# A nanobody on the helices of a hemerythrin-like protein

The surface covered by this nanobody was a helical one, with aromatic side chains set among acids and amides. It belonged to a hemerythrin HHE cation binding domain-containing protein from Moraxellaceae. Every structure and every effect on binding was computed, and none was measured.

Target sequence: MNLIEALNQSHKNIRSLGEKLANCADTEQQLALFAELWQQFFLHEHAEEQIAFQLMVKKDISNQQFTDKTLQYAVDEHHYFEQFVENIALMPPNRPECYKLMQELVLQLDSHMKHEEAYIFPRLTEQLNDEQNERLTAQYLHALKLK

Starting nanobody: EVQLVESGGGLVQPGGSLRLSCAASGRTSSLYHMAWFRQAPGQEREFVAGIRLSVGVTLYADSVRGRFTNSRDNSKNTLYLQMNSLRAEDTAVYYCAATSVDYPWIYRYPEGYDYWGQGTLVTVSS

Here is the predicted structure of the unmutated complex.
Amino acid sequence: MNLIEALNQSHKNIRSLGEKLANCADTEQQLALFAELWQQFFLHEHAEEQIAFQLMVKKDISNQQFTDKTLQYAVDEHHYFEQFVENIALMPPNRPECYKLMQELVLQLDSHMKHEEAYIFPRLTEQLNDEQNERLTAQYLHALKLK
Amino acid sequence: EVQLVESGGGLVQPGGSLRLSCAASGRTSSLYHMAWFRQAPGQEREFVAGIRLSVGVTLYADSVRGRFTNSRDNSKNTLYLQMNSLRAEDTAVYYCAATSVDYPWIYRYPEGYDYWGQGTLVTVSS
Repeated sequence: MNLIEALNQSHKNIRSLGEKLANCADTEQQLALFAELWQQFFLHEHAEEQIAFQLMVKKDISNQQFTDKTLQYAVDEHHYFEQFVENIALMPPNRPECYKLMQELVLQLDSHMKHEEAYIFPRLTEQLNDEQNERLTAQYLHALKLK
Repeated sequence: EVQLVESGGGLVQPGGSLRLSCAASGRTSSLYHMAWFRQAPGQEREFVAGIRLSVGVTLYADSVRGRFTNSRDNSKNTLYLQMNSLRAEDTAVYYCAATSVDYPWIYRYPEGYDYWGQGTLVTVSS
């Protein structure tokens, strides 16, 4: 498994949790699914910033464009999601408005992941030799297991 | 097609409070986001606070978190910015902005917004 495959697998796992949440009527199960989904995305976004985005800054074929705009937009969107989740945490968990916010976040996370798949992941592939790819993949997967 | 009018600016002492209003009219049902930006003399416009209209989720710049509160009337025609614990560095012209395009990742950038008000001046001075 290489780094791009690992990143895509994380996106696939997060989408699968989103589908389960969308098809779940039980409030306690909705909360549990949402908590797991957010934990996986949060670990993914931090590992992505620390491991994948650092590679693009450090060895940037396009130079300052990735540093100035593409990476900054992704980081800002990660901060946006964190604040979105803070809004969910302030709501009473037992009512339709809370679930509506969870579903809205899931849709926005999917849009975010599609943007990364289209504009960020292809450029990571161009940056890596086999040894770098193996090492960074291992670091990324290790980071996903941290709690 | 959408018009935004800000009000509520004025002179206030440090530590004081102000409440800004942004009245929106026209095709407001097409809007995805509204935001407050501010501009001090000689500076670029900076993001202050935003709201995703479909669900009422609020967002803040780090410099104002805990001091400013973004909110919306039940009518959904007016956006408010409650500004507490004001500081001299909060002195700026405050602009209301809105967009009919769903680009949540660009929420803090002026280029993400299609409609702008004319601004309201807030002065925080001792």

Numbering ran sequentially along each chain, without an antibody scheme. At the start, the binder's CDR2 loop lay over target Phe84, Asn87 and Glu104, and its CDR3 loop over Tyr73, Asp76 and Glu77, with Tyr80 shared between them. Each candidate was built on the best design so far, the template, and compared with it.

## 1. Binder positions 54 and 59

With tyrosine in place of Ser54 and phenylalanine in place of Leu59, predicted affinity decreased. In CDR2, Ser54 had only grazed target Lys100 and Glu104, while Leu59 rested against Tyr80 and Gln83. Two added rings may have crowded the loop, but the candidate could not be placed reliably. The starting design remained the template.

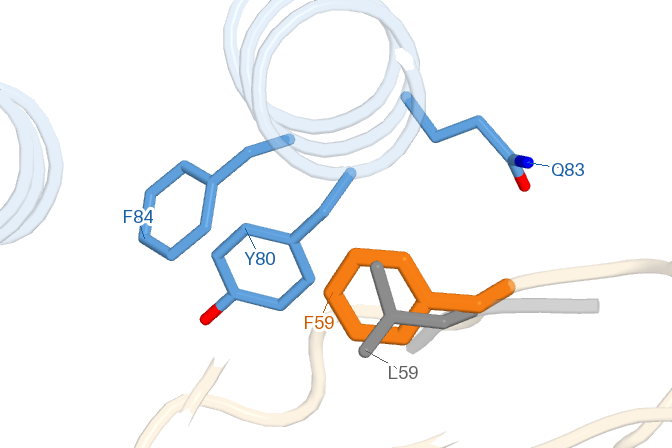
Phenylalanine in place of Leu59 near target Tyr80, Gln83 and Phe84, with the old side chain gray, the new one orange and the target's residues blue. Dashes in these pictures mark polar contacts in a single prediction; the text counts only contacts that most of the models share.

## 2. Binder positions 52, 57 and 107

Next came threonine in place of Arg52, tryptophan in place of Val57 and methionine in place of Tyr107. Predicted affinity fell. The original residues had supplied, respectively, a salt bridge to target Glu104, packing against Phe84 and Asn87, and packing against Tyr80. With all three altered and no dependable pose, the cause stayed open.

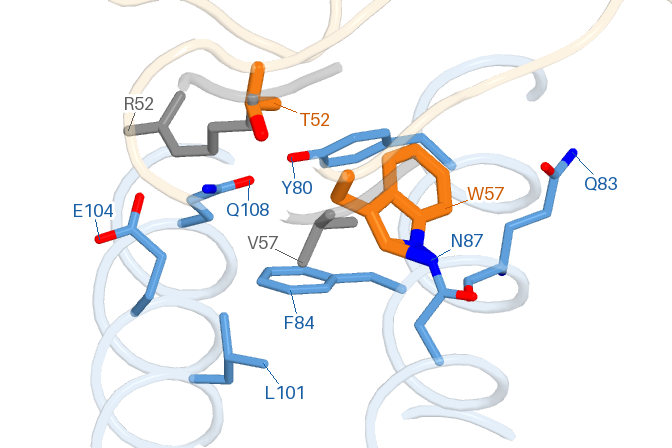
Tryptophan in place of Val57 and threonine in place of Arg52, with target Tyr80, Phe84, Asn87 and Glu104.

## 3. Binder positions 52 and 105

For asparagine in place of Arg52 and tyrosine in place of Trp105, the predicted effect was positive. Position 52 traded its salt bridge with target Glu104 for a hydrogen bond to Tyr80. The smaller ring at 105 still lay against target Tyr73 and Glu77, and the binder's neighboring Pro104 now reached Glu77 too. CDR3 may have settled closer, although neither mutation could be credited alone. This candidate became the template.

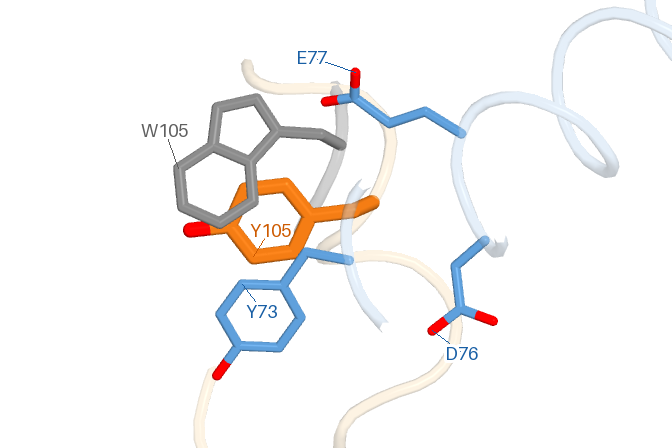
Tyrosine in place of Trp105, beside target Tyr73, Asp76 and Glu77.

## 4. Binder positions 58 and 107

Serine in place of Thr58, together with aspartate in place of Tyr107, made predicted affinity fall sharply. Thr58 had hydrogen-bonded to target Asn87 through both backbone and side chain, and serine could in principle do the same. The harsher change was probably in CDR3, where a small acid replaced a ring lying on target Tyr80, though no trustworthy pose emerged to check this.

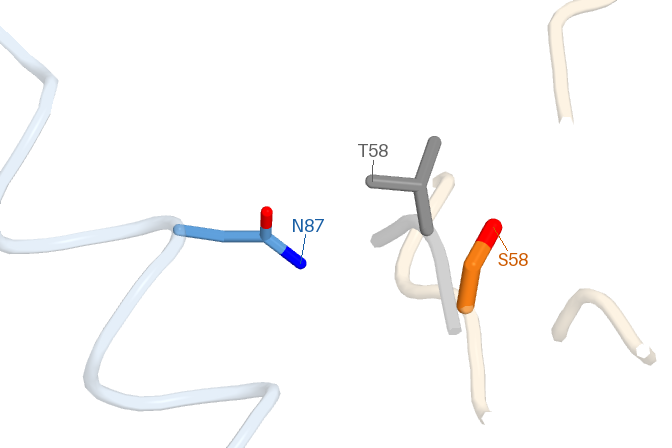
Serine in place of Thr58, next to target Asn87.

## 5. Binder positions 52 and 59

This candidate carried aspartate in place of Asn52 and lysine in place of Leu59, and its predicted affinity decreased greatly. Asn52 had bonded to target Tyr80, and Leu59 had covered Tyr80 and Gln83. The new binding arrangement was uncertain, but charges are costly to bury, and both mutations brought one toward the same aromatic ring.

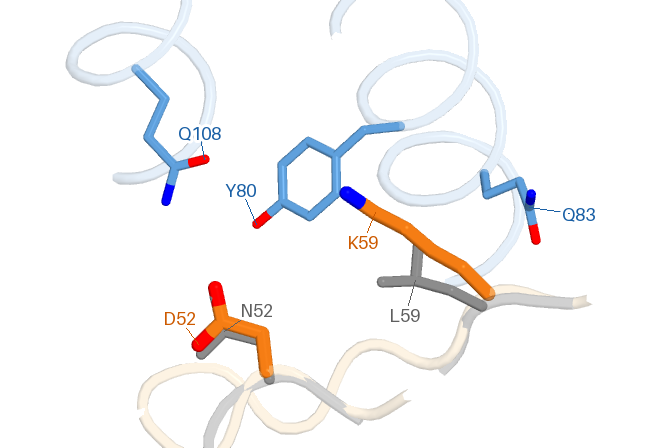
Lysine in place of Leu59 and aspartate in place of Asn52, laid onto the template's pose near target Tyr80 and Gln83.

## 6. Binder positions 52, 106 and 107

Aspartate in place of Asn52 returned, now with leucine in place of Ile106 and phenylalanine in place of Tyr107. The predicted effect was strongly negative, and no clear pose was found. Ile106 had made no lasting contact, whereas the other two had touched target Tyr80. Aspartate, shared with the previous candidate, was a suspect: it lacks the amide that lets asparagine donate a hydrogen bond.

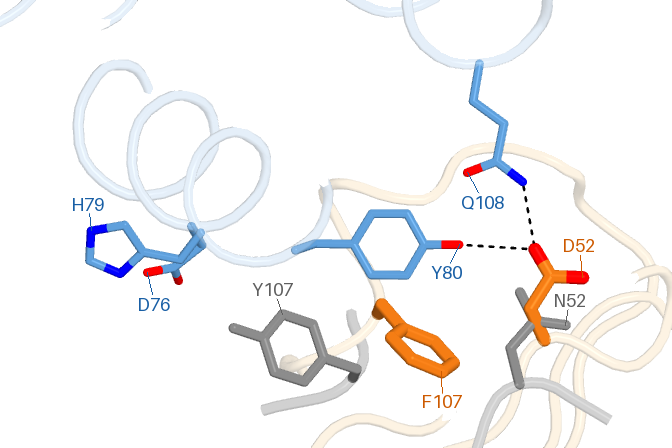
Aspartate in place of Asn52 and phenylalanine in place of Tyr107, with target Asp76, His79 and Tyr80.

## 7. Binder positions 52, 57 and 105

Predicted affinity fell steeply with isoleucine in place of Asn52, leucine in place of Val57 and methionine in place of Tyr105. Isoleucine's side chain could not keep the hydrogen bond to target Tyr80, leucine changed the shape facing Phe84 and Asn87, and methionine removed the ring against Tyr73 and Glu77. Any of these might have mattered, and the complex was too uncertain to tell.

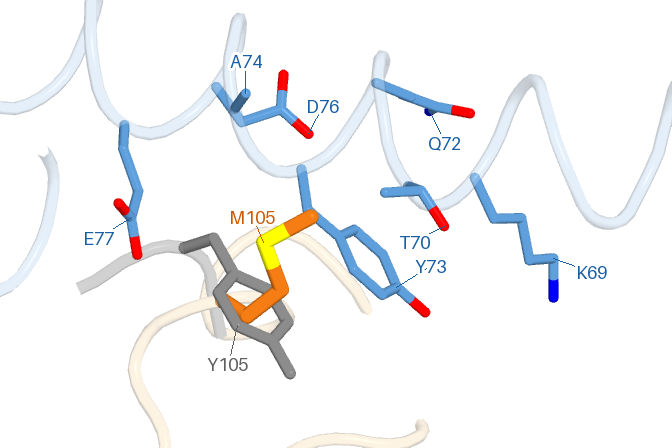
Methionine in place of Tyr105, overlaid on the template's pose near target Tyr73, Asp76 and Glu77.

## 8. Binder positions 55 and 58

Two CDR2 mutations followed, aspartate in place of Val55 and valine in place of Thr58, and predicted affinity decreased markedly. Val55 had nestled against target Phe84, Leu101 and Glu104, where an acid would meet both nonpolar groups and a like charge. Valine at 58 lacked the hydroxyl that had bonded to target Asn87. Both explanations were inferences, since the candidate found no convincing position.

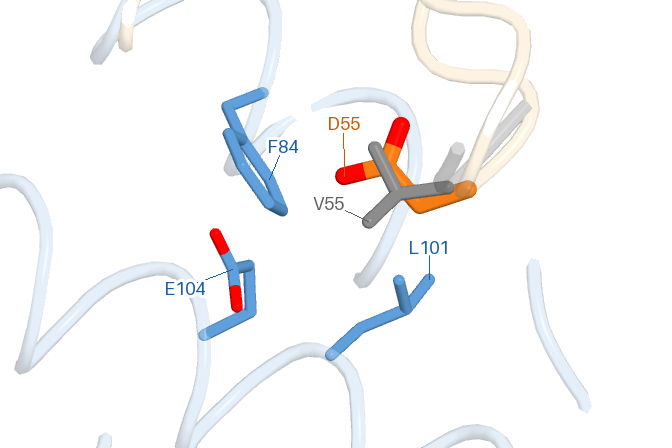
Aspartate in place of Val55, set onto the template's pose among target Phe84, Leu101 and Glu104.

## 9. Binder positions 104, 108 and 110

CDR3 received serine in place of Pro104, phenylalanine in place of Arg108 and glutamate in place of Pro110. The predicted effect was heavily negative. Pro104 had leaned on target Glu77 and Tyr80, Arg108 had formed a salt bridge with Asp76, and Pro110 had no stable contact. The pose was unresolved, but removing two prolines may have loosened the loop while making it more negative beside an acidic surface.

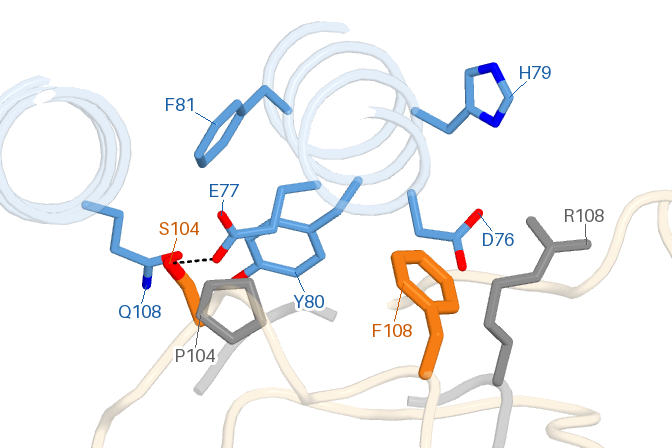
Serine in place of Pro104 and phenylalanine in place of Arg108, with target Asp76, Glu77 and Tyr80.

## 10. Binder positions 105 and 107

Lysine in place of Tyr105 and phenylalanine in place of Tyr107 brought a large fall in predicted affinity, with no credible pose. Lysine might have seemed a match for target Glu77, but Tyr105 had offered a flat face to both Glu77 and Tyr73, which a flexible chain imitates poorly. The hydroxyl lost at 107, near target Tyr80, could also have mattered.

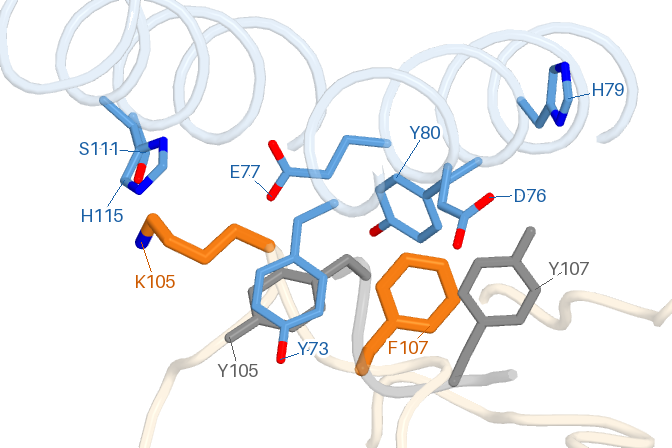
Lysine in place of Tyr105 and phenylalanine in place of Tyr107, near target Tyr73, Glu77 and Tyr80.

## 11. Binder position 57

With isoleucine in place of Val57 as the only mutation, predicted affinity rose. The CDR2 side chain kept its contacts with target Phe84 and Asn87 and now extended to Tyr80. Isoleucine adds one carbon while preserving valine's branching near the backbone, so it probably filled spare room without disturbing the loop. Leucine and tryptophan, tried earlier in combinations, lack that branching. Ile57 joined the template.

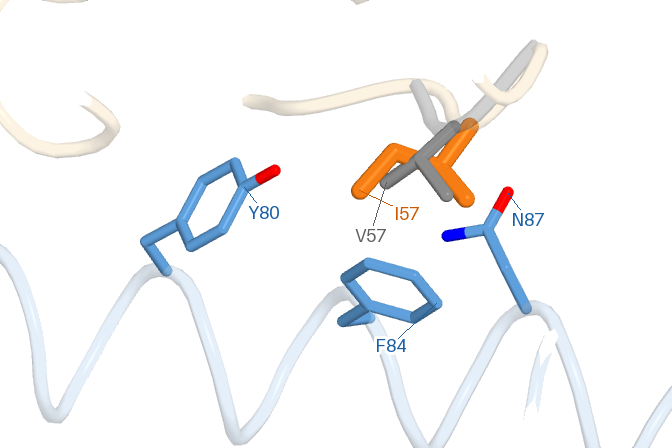
Isoleucine in place of Val57, among target Tyr80, Phe84 and Asn87.

## 12. Binder positions 58, 105 and 109

The mutations here were aspartate in place of Thr58, phenylalanine in place of Tyr105 and leucine in place of Tyr109. Predicted affinity decreased sharply. Tyr109 had hydrogen-bonded to target Gln72 and Asp76 while resting on Tyr73 and Asp76, a double role leucine cannot fill. Hydroxyls also vanished at 58, facing target Asn87, and at 105, facing Tyr73 and Glu77. No reliable structure separated these losses.

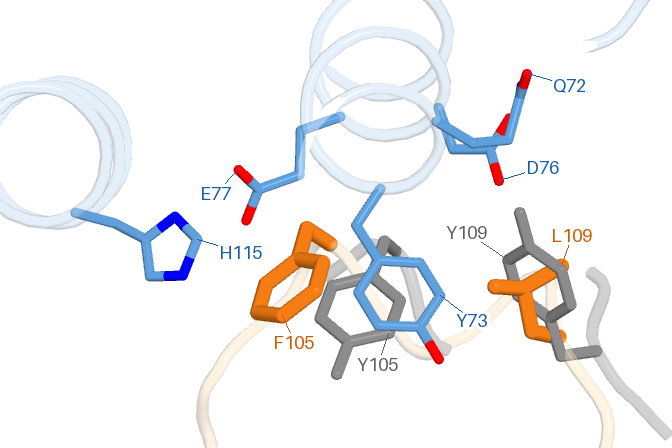
Phenylalanine in place of Tyr105 and leucine in place of Tyr109, with target Gln72, Tyr73, Asp76 and Glu77.

## 13. Binder position 106

On its own, leucine in place of Ile106 had a negative predicted effect. Leucine gained a contact with target Tyr73 that isoleucine had lacked. However, binder Pro104 lost its packing on target Glu77, and binder Tyr109 lost its hydrogen bond to Gln72. The new contact apparently came at the price of shifting CDR3, and Ile106 stayed.

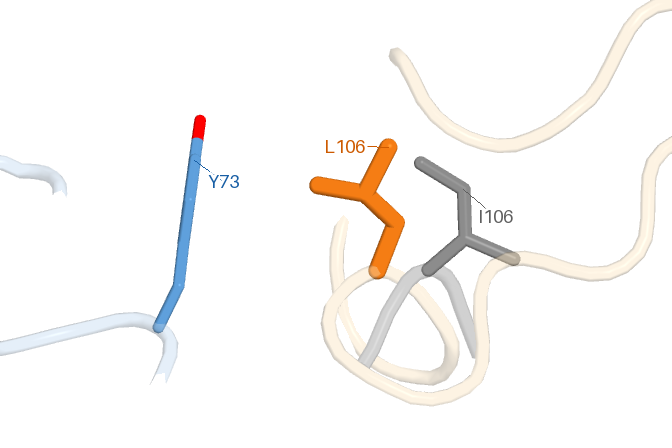
Leucine in place of Ile106, beside target Tyr73.

## 14. Binder positions 33, 99 and 100

Predicted affinity increased with tryptophan in place of His33, glycine in place of Thr99 and threonine in place of Ser100. In CDR1, histidine had only brushed target Tyr80, whereas the larger tryptophan packed against it. The two CDR3 positions made no steady contact before or after, and binder Tyr109 lost its bond to target Gln72. The added aromatic packing was a plausible, though unisolated, cause. All three mutations entered the template.

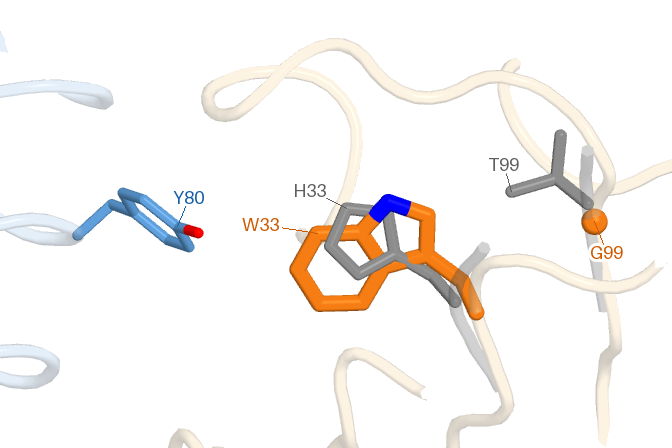
Tryptophan in place of His33 and glycine in place of Thr99, with target Tyr80.

## 15. Binder positions 55, 59 and 109

For methionine in place of Val55, lysine in place of Leu59 and tryptophan in place of Tyr109, predicted affinity fell a long way. Val55 had fitted against target Phe84 and Glu104, Leu59 against Tyr80 and Gln83, and Tyr109 against Tyr73 and Asp76, with a hydrogen bond to the latter. Extra bulk or the new charge may have spoiled these fits, but the candidate's placement was too doubtful to say.

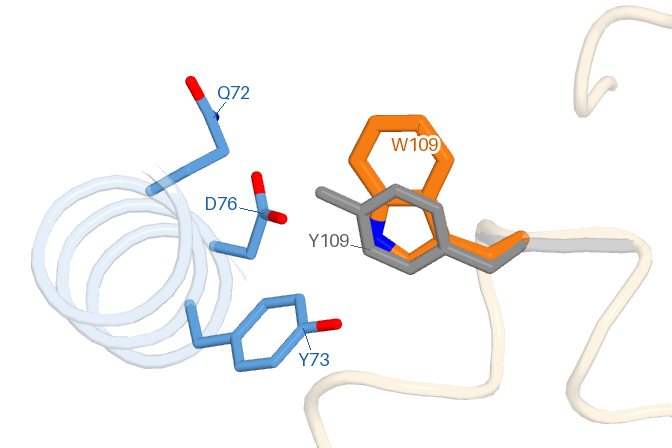
Tryptophan in place of Tyr109, superposed on the template's pose near target Gln72, Tyr73 and Asp76.

## 16. Binder positions 101 and 103

Aspartate in place of Val101 and arginine in place of Tyr103 made predicted affinity rise. Neither CDR3 position touched the target consistently, before or after, so the contacts did not explain the result. An effect on loop shape was possible. Both mutations were carried into the template.

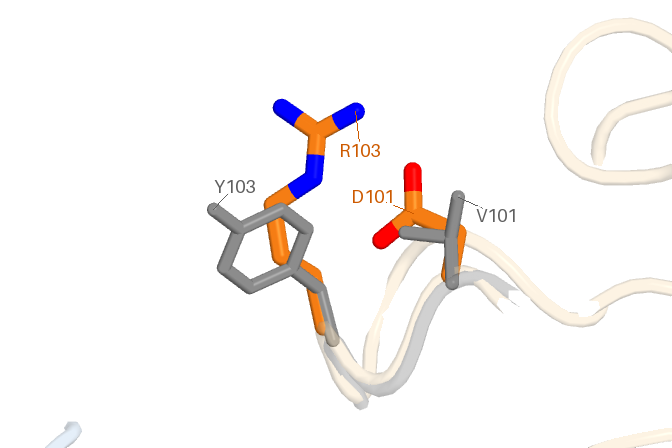
Aspartate in place of Val101 and arginine in place of Tyr103, with no target residue near enough to be drawn.

## 17. Binder position 108

Lysine in place of Arg108 left predicted affinity essentially unchanged. Like arginine, it lay against target Asp76 and formed a salt bridge with it, suggesting that either long, positive side chain would serve. The template kept arginine.

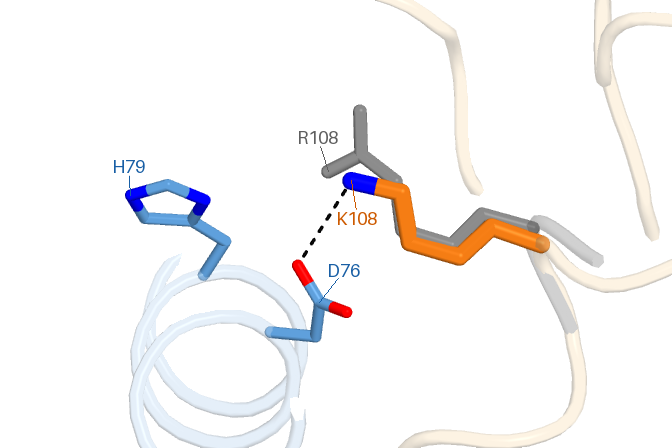
Lysine in place of Arg108, near target Asp76 and His79.

## The resulting design

Candidate 16 was the best overall, with a confidently modelled interface and a predicted affinity far above the start. Its new residues were Trp33, Asn52, Ile57, Gly99, Thr100, Asp101, Arg103 and Tyr105.

Final nanobody: EVQLVESGGGLVQPGGSLRLSCAASGRTSSLYWMAWFRQAPGQEREFVAGINLSVGITLYADSVRGRFTNSRDNSKNTLYLQMNSLRAEDTAVYYCAAGTDDRPYIYRYPEGYDYWGQGTLVTVSS

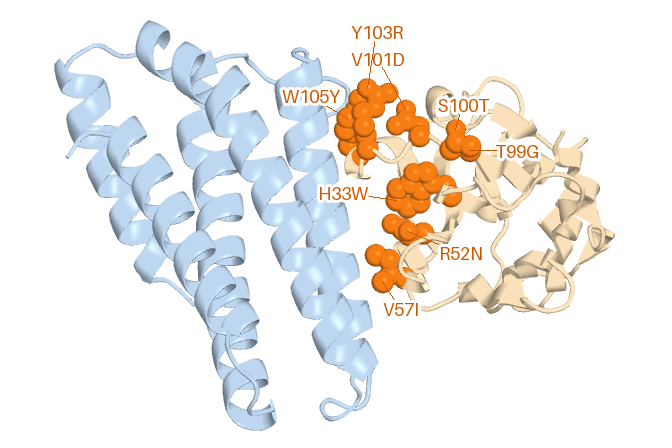
The whole final complex, with the target pale blue, the binder pale orange and the side chains that differ from the start as orange spheres.

## What this target asked of a binder

The predictions favored surrounding target Tyr80 with uncharged side chains: rings from binder Trp33 and Tyr107, nonpolar packing from Ile57, Leu59 and Pro104, and a hydrogen bond from Asn52.

Around target Phe84, they favored compact, branched hydrophobic residues at binder positions 55 and 57. Polar anchors lay alongside, with binder Thr58 bonding to target Asn87, the backbone of framework Tyr60 to Gln83, and framework Arg65 pairing with Glu86.

Over target Tyr73, Asp76 and Glu77, they favored tyrosines at binder positions 105 and 109, the latter hydrogen-bonding to Asp76, and arginine or lysine at 108.

They disfavored leucine at binder position 106, despite its added contact. Candidates that put acids at 52, 55, 58 or 107, put lysine at 59, or removed the CDR3 contact rings also fared poorly, although those mutations always came in combinations, so each individual warning remained tentative.